A leucine on one helix of the target sits at the middle of this site, with several of the binder's side chains gathered around it. The target is a PaaX domain-containing protein from Natrialbaceae, possibly just one domain of it, and the binder is a 70-residue minibinder.

Target sequence: MPEQLPPEVLDEPPATRLVYLAITGEVHDQDSLVDATGLSKRRIRDVANDLVDKRLINTYRNPDDQRRRIYYDPSEYNLIKAQQEYMSQL

Starting binder: SKRKSAYQRMPRRIKRKVLRLEGSEQFFEELIADALRLAAERGPEDPDGMSEEQAAAFREQVRQVAAEMQ

Here is the predicted structure of the unmutated complex.
Amino acid sequence: MPEQLPPEVLDEPPATRLVYLAITGEVHDQDSLVDATGLSKRRIRDVANDLVDKRLINTYRNPDDQRRRIYYDPSEYNLIKAQQEYMSQL
Amino acid sequence: SKRKSAYQRMPRRIKRKVLRLEGSEQFFEELIADALRLAAERGPEDPDGMSEEQAAAFREQVRQVAAEMQ
């Protein structure tokens, strides 16, 4: 049975759907989303902010570098688990 | 490093996630078309850009190659 994106993103532009899919079950910063999707950093920032505003993903500032935002899938992570997962990926 | 389009930056891992979705072929076509539209917006003088005519031709070629890989 093929998978489907949630109804909340089905009408979004292709880049928004791709970034959402890239974040599903994962934890990212802007650089890793550029690597995961091939989109520019400016596009990633705009799309990720839109997804956060719609409460489809969550974000926090990296406590070790507060200029860097980390994005995570709230269905799979809370803040503590997202921080642990991000650090394990470094 | 070489200039790369947004399409050339799409790694296998995210492609596999897309392939699991209903309507994945259409989604790939939409992603490629969007990337080519952005390249056309940058223009032919930009190293990462192209003319609208080039983008349209490339979009058609990619669609044909994707169909043959099916």
């Amino acid at each position: 049975m093929p998978e489907q994106l949630p109804p909340e993103v089905l009408d979004e532009p292709p880049a928004t759907r791709l970034v959402y899919l890239a974040i599903t079950g994962e934890v990212h910063d802007q650089d890793s989303l550029v690597d995961a999707t091939g989109l520019s950093k400016r596009r990633i920032r705009d799309v990720a902010n839109d997804l956060v505003d719609k409460r489809l993903i969550n974000t926090y500032r990296n406590p070790d570098d507060q200029r860097r935002r980390i994005y995570y899938d709230p269905s799979e992570y809370n803040l503590i688990k997202a921080q642990q997962e991000y650090m394990s990926q470094l | 490093s070489k200039r790369k389009s947004a399409y050339q930056r799409m790694p296998r891992r995210i492609k596999r996630k897309v392939l699991r979705l209903e309507g994945s072929e259409q989604f790939f076509e939409e992603l490629i078309a969007d990337a080519l539209r952005l390249a056309a917006e940058r223009g032919p003088e930009d190293p990462d850009g192209m003319s609208e005519e080039q983008a349209a031709a490339f979009r058609e070629q990619v669609r044909q190659v994707a169909a043959e890989m099916q």

All structures and effects on binding described here come from computational prediction, not from laboratory measurement.

That leucine is the target's Leu21, which forms a nonpolar patch with Pro14, Leu18 and Ala22, bordered by the charged Arg17, Glu26 and Arg43. The binder covers it with two helices and nearby loops. Each mutant is built on the current lead, the best design so far, beginning with the starting binder.

## Mutant 1: P11D+L21F

Both positions lie in binder loops. Pro11 grazes the target's Asp35, Ala36 and Thr37, while the binder's Leu21 rests against target Glu3, Gln4, Leu5 and Leu21. Predicted binding is worse than that of the current lead. No reliable pose emerges, though a phenylalanine ring may be too bulky for the leucine's place.

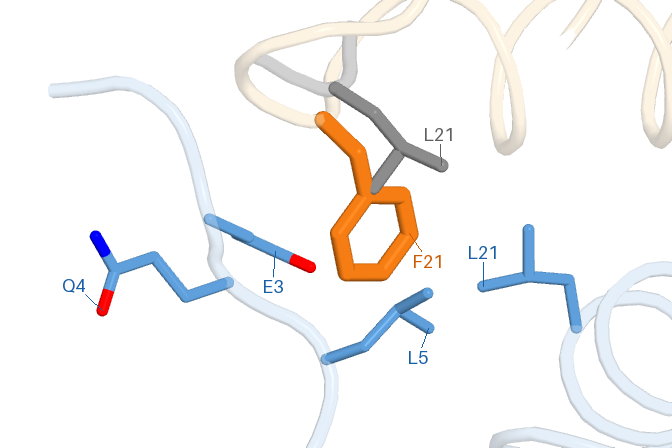
L21F beside target Glu3, Gln4, Leu5 and Leu21, with the old side chain gray, the new one orange and target residues blue. These views use one predicted model apiece and draw its polar contacts as dashes; the discussion ignores those that don't recur across predictions.

## Mutant 2: R20K+D34R

Arg20, in the binder's first helix, makes a backbone hydrogen bond with target Glu3. Asp34, in the second, touches target Pro14 and forms a salt bridge with Arg43. The pair is predicted to be strongly affinity-reducing. The pose is uncertain, but reversing the charge at 34 plausibly turns attraction to Arg43 into repulsion.

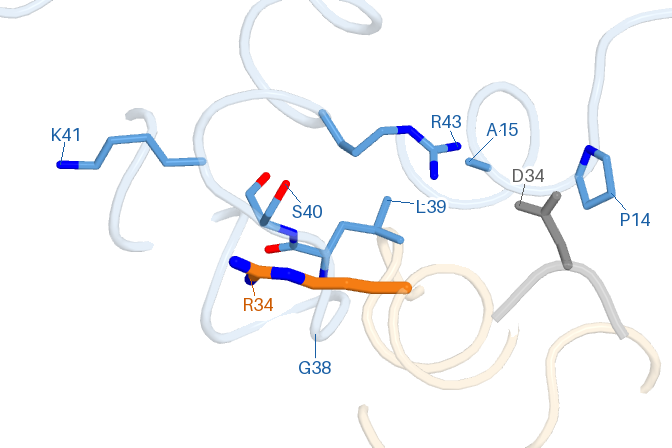
D34R overlaid on the earlier pose, near target Pro14, Ala15 and Arg43.

## Mutant 3: K17R+F27Y

Lys17, in the binder's first helix, lies against target Leu21, hydrogen-bonds to its backbone and pairs with Glu26. Phe27, in the second, covers target Pro14, Arg17 and Leu18. Computed affinity drops sharply. There is no trustworthy pose; arginine's broad tip may fit poorly, or tyrosine's hydroxyl may be buried without a partner.

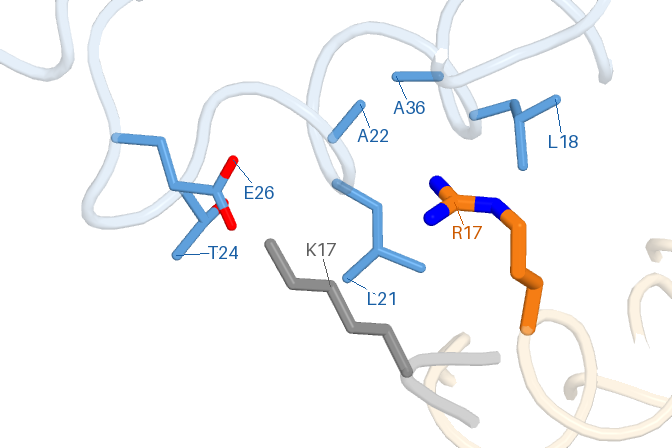
K17R overlaid on the earlier pose, near target Leu21, Ala22, Thr24 and Glu26.

## Mutant 4: P11S+I14L

The binder's Pro11 only brushes target residues 35 to 37, and Ile14, in the first helix, packs against target Leu18, Leu21 and Ala22. Modelled binding is better than that of the current lead, so both substitutions are carried forward.

Ser11 packs on target Ala36 and makes a backbone hydrogen bond to it, probably because it has the amide hydrogen that proline lacks. Leu14 keeps the old contacts and also reaches target Thr37. Elsewhere, binder Lys17 gains a hydrogen bond to the target's Thr24 backbone, and binder Asp48 pairs with target Arg42. Either substitution could supply the gain.

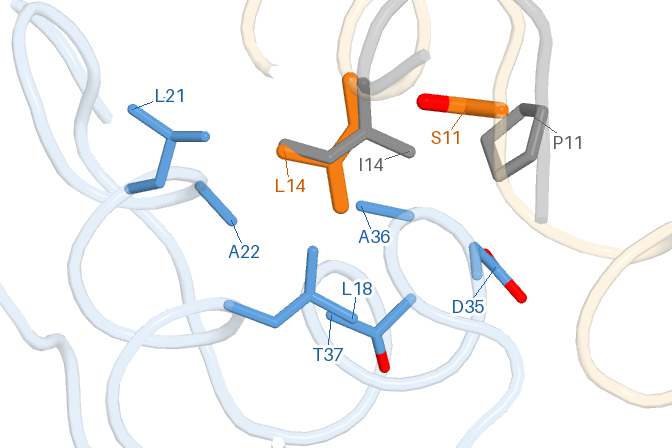
I14L and P11S with target Leu18, Leu21, Ala22, Ala36 and Thr37.

## Mutant 5: K17Y+R42L

The binder's Lys17 now bonds to the backbone of target Leu21, Ala22 and Thr24, besides pairing with Glu26. The binder's Arg42, in the second helix, sits near the target's like-charged Arg42. The prediction marks this mutant as strongly affinity-reducing. No dependable pose results, but losing lysine's polar network probably outweighs any relief from repulsion.

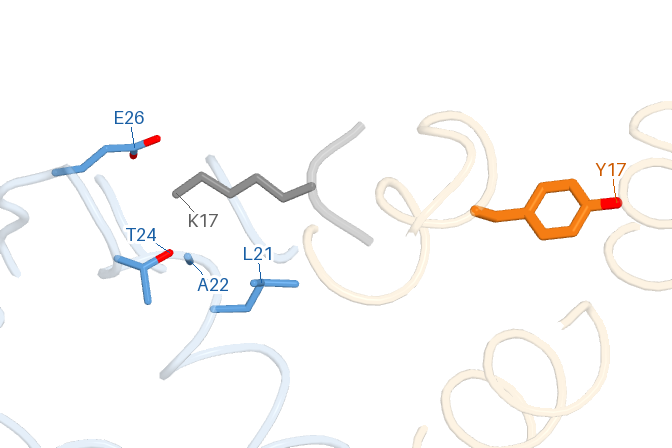
K17Y overlaid on the earlier pose, near target Leu21, Ala22, Thr24 and Glu26.

## Mutant 6: L14Q+L31I

The binder's Leu14 nestles among target Leu18, Leu21, Ala22 and Thr37, and Leu31, in the second helix, meets target Pro14 and Leu18. Expected affinity falls steeply. The binder cannot be placed with confidence. Glutamine brings a polar amide into a greasy patch, and isoleucine's branching may also disturb the packing.

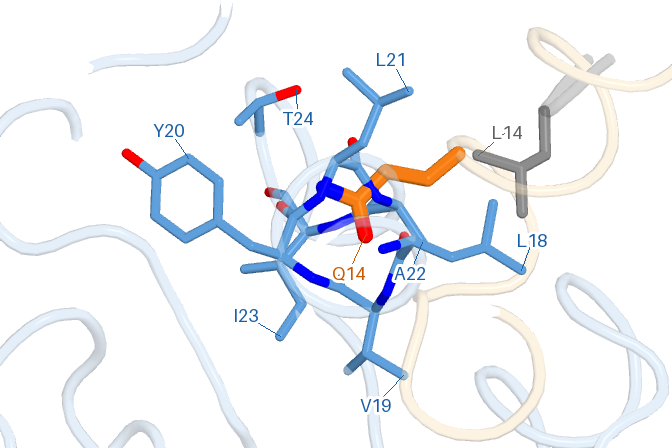
L14Q overlaid on the earlier pose, near target Leu18, Leu21 and Ala22.

## Mutant 7: K17A+E30D

The binder's Lys17 holds the target's Glu26 and nearby backbone. Glu30, in the second helix, touches target Pro14 and forms a salt bridge with Arg17. Binding is predicted to be far worse than the current lead's. The pose is unresolved, but both side chains shorten: alanine cannot replace lysine's bonds, and aspartate may fall short of Arg17.

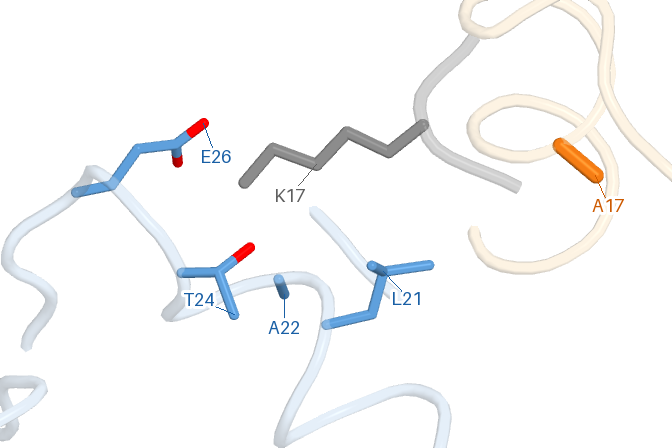
K17A overlaid on the earlier pose, near target Leu21, Ala22, Thr24 and Glu26.

## Mutant 8: D34E+P47E

The binder's Asp34 contacts target Pro14 and Arg43, whereas its loop residue Pro47 has no lasting target contact. The pair is computed to be strongly affinity-enhancing, and this mutant becomes the current lead.

Glu34 keeps the same partners, and Glu47 packs against target Ser40. Binder Asp48 trades its salt bridge with target Arg42 for packing on Leu39 and a hydrogen bond to the Ser40 backbone, while binder Leu14 reaches target Ala36. A longer acid may meet Arg43 more comfortably, or the loop may settle better without proline.

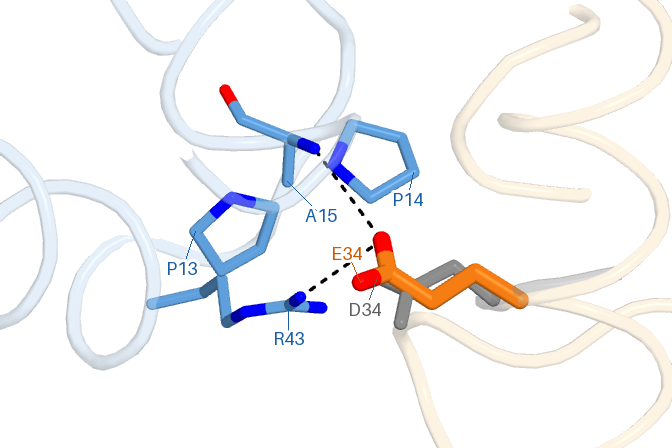
D34E with target Pro13, Pro14, Ala15 and Arg43.

## Mutant 9: Y7I+S11D

In the binder's opening loop, Tyr7 lies against target Leu18 and Leu39, and Ser11 bonds to Ala36. Predicted affinity stays about level, and the lead is unchanged. Ile7 makes only glancing contact, while Asp11 retains the bond to Ala36, as suits an interaction made through the backbone. This tolerance for aspartate hints that L21F was the trouble in mutant 1, although the background differs.

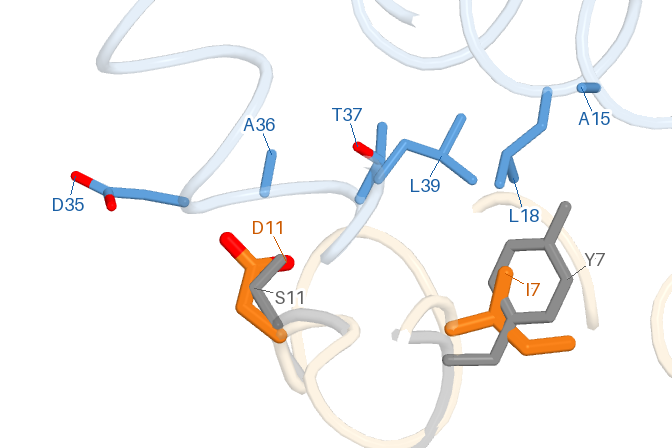
Y7I and S11D with target Leu18, Ala36, Thr37 and Leu39.

## Mutant 10: E22F+L38Y

The binder's loop residue Glu22 hydrogen-bonds to the target's Glu3 backbone and to Gln4. Leu38, in the second helix, scarcely reaches target Arg43. Modelled binding is on par with the current lead, which stays. Phe22 exchanges the hydrogen bonds for packing on target Leu5 and Leu21, and Tyr38 lies against Arg43 and bonds to it. Binder residues 14, 17 and 18 lose their packing on target Leu21, so gains and losses may cancel.

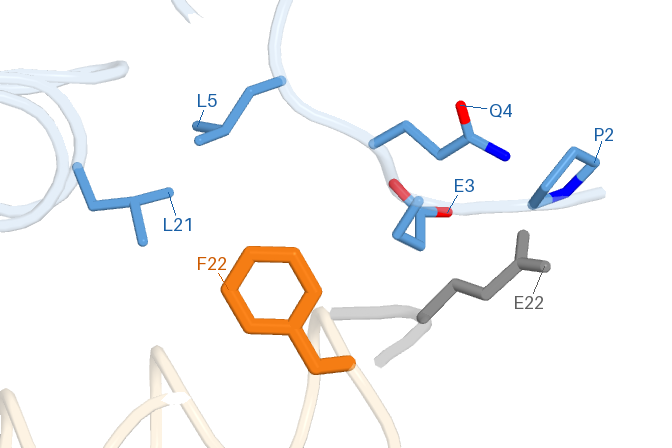
E22F with target Glu3, Gln4, Leu5 and Leu21.

## Mutant 11: E22S+E30N

The binder's Glu22 holds target Glu3 and Gln4, and its Glu30 engages Pro14 and Arg17. These substitutions are predicted to be strongly affinity-reducing. Neither new residue keeps a stable contact, and the binder shifts. Since mutant 10 tolerated losing Glu22, the missing salt bridge to Arg17 is a plausible cause, though serine also lacks phenylalanine's compensating packing.

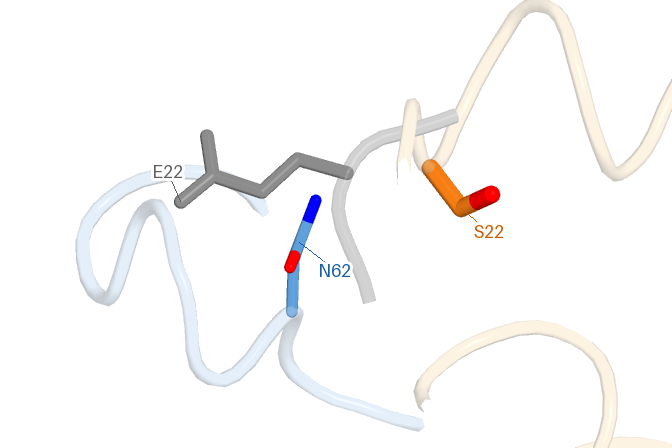
E22S with the old binder overlaid on the new pose and target Asn62 drawn.

## Mutant 12: L14Y+E22Y

The binder's Leu14 fills the space between target Leu18, Leu21, Ala22, Ala36 and Thr37, while Glu22 bonds to Glu3 and Gln4. Computed affinity goes far down. Tyr14 keeps those neighbours and adds hydrogen bonds to the target's Leu18 and Ala22 backbone; Tyr22 packs on target Pro2 and Leu21. However, binder Ser11 loses its packing on Ala36, and binder Lys17 and Val18 lose theirs on Leu21, suggesting crowding by the rings.

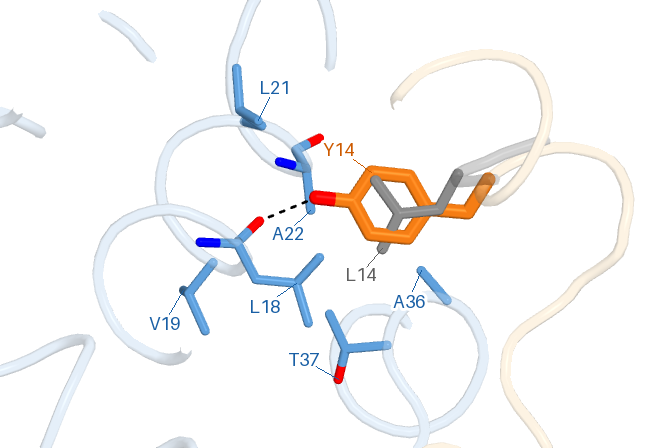
L14Y with target Leu18, Leu21, Ala22, Ala36 and Thr37.

## Mutant 13: R13H+L14Y

Arg13, in the binder's first helix, forms a salt bridge with target Glu26, and Leu14 occupies the nonpolar patch. Expected binding is far worse than that of the current lead. His13 offers Glu26 only a hydrogen bond. Tyr14 makes the same contacts as before, and binder Ser11 again loses its packing on Ala36. The repeat suggests that tyrosine is too large here, though it is never tested alone.

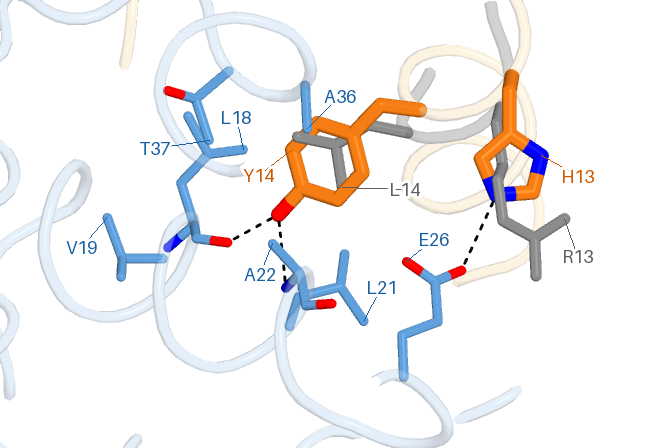
L14Y and R13H with target Leu18, Leu21, Ala22, Glu26 and Ala36.

## Mutant 14: L14K+V18S

The binder's Leu14 and Val18, a helical turn apart, both press on target Leu21. The prediction classes the pair as strongly affinity-reducing. No credible pose is found. Burying a charge at 14 and a hydroxyl at 18 would probably cost hydration with little in return.

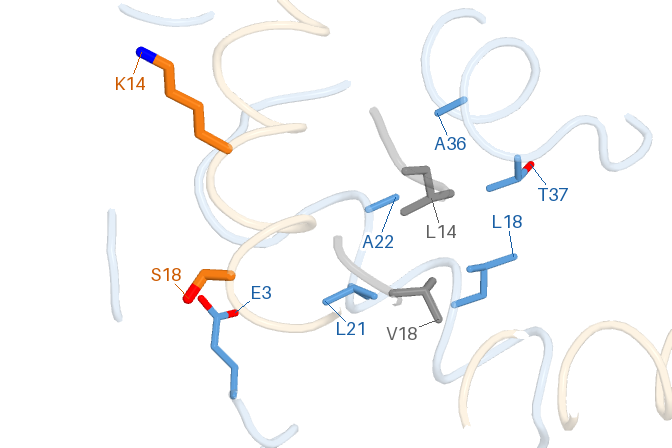
L14K and V18S overlaid on the earlier pose, near target Leu18, Leu21 and Ala22.

## Mutant 15: V18W+E34Q

The binder's Val18 touches target Leu21, and its Glu34 contacts Pro14 and pairs with Arg43. Predicted affinity goes down. Trp18 hardly meets Leu21 despite its size. Gln34 stays on Pro14 but loses the salt bridge, and binder Asp48 pairs with Arg43 instead. Poorer packing and the lost charge may both contribute.

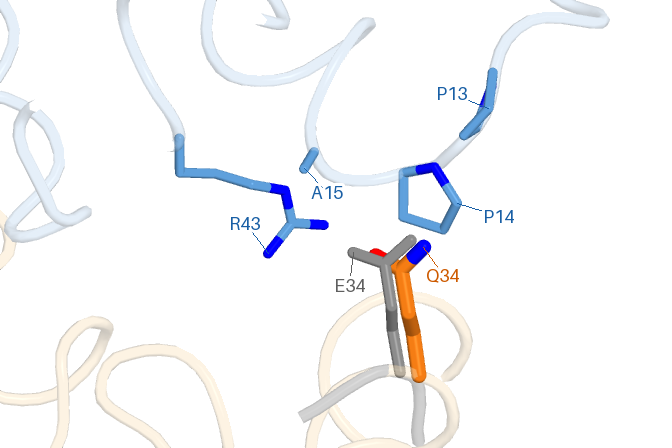
E34Q with target Pro13, Pro14, Ala15 and Arg43.

## Mutant 16: M10L+K17M

The binder's loop residue Met10 rests on target Leu18, and Lys17 ties together the target's Glu26 and nearby backbone. Modelled binding is far worse than the current lead's. The pose shifts, and Leu10 meets target Thr37 instead. Met17 still packs on Leu21 but makes none of the polar bonds, which suggests that lysine's charged tip matters beyond its chain.

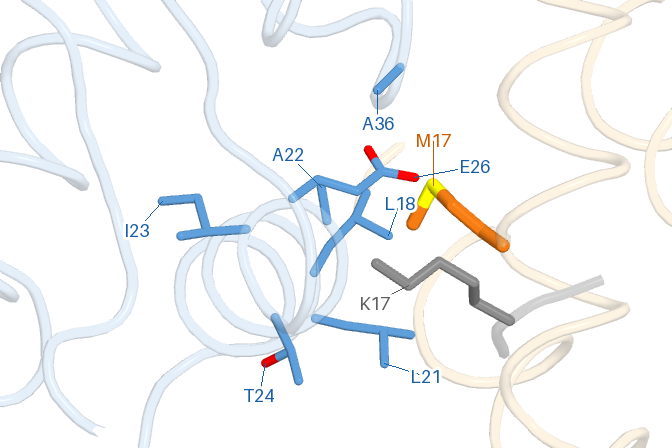
K17M with target Leu21, Ala22, Thr24 and Glu26.

## What the target wants

The best design overall is mutant 8, carrying P11S+I14L+D34E+P47E. It has a confidently modelled interface and is predicted to bind far better than the starting binder.

Final binder: SKRKSAYQRMSRRLKRKVLRLEGSEQFFEELIAEALRLAAERGPEDEDGMSEEQAAAFREQVRQVAAEMQ

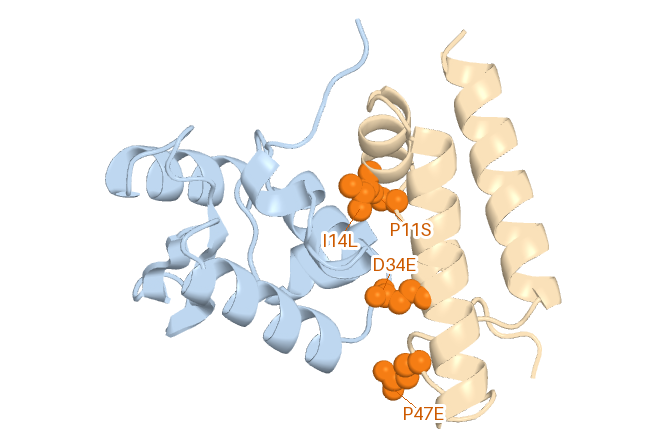
The final complex, with the target pale blue, the binder pale orange and side chains that differ from the start as orange spheres.

Because substitutions came in pairs, each preference is an inference. The predictions favor a nonpolar core of binder Leu14, Val18, Leu21, Phe27 and Leu31 over the target's Pro14, Leu18, Leu21 and Ala22. Around it they favor matched charges: binder Lys17 and Arg13 toward target Glu26, Glu30 toward Arg17, and Glu34 toward Arg43. In the binder's loops, they favor a backbone amide at 11 for target Ala36, and Glu47 and Asp48 beside target Ser40. Binder positions 7, 22 and 38 appear to allow some variation.

The predictions argue against polar, charged or bulky aromatic side chains at binder position 14, replacing Lys17, shortening or neutralizing Glu30, and removing or reversing the charge at 34.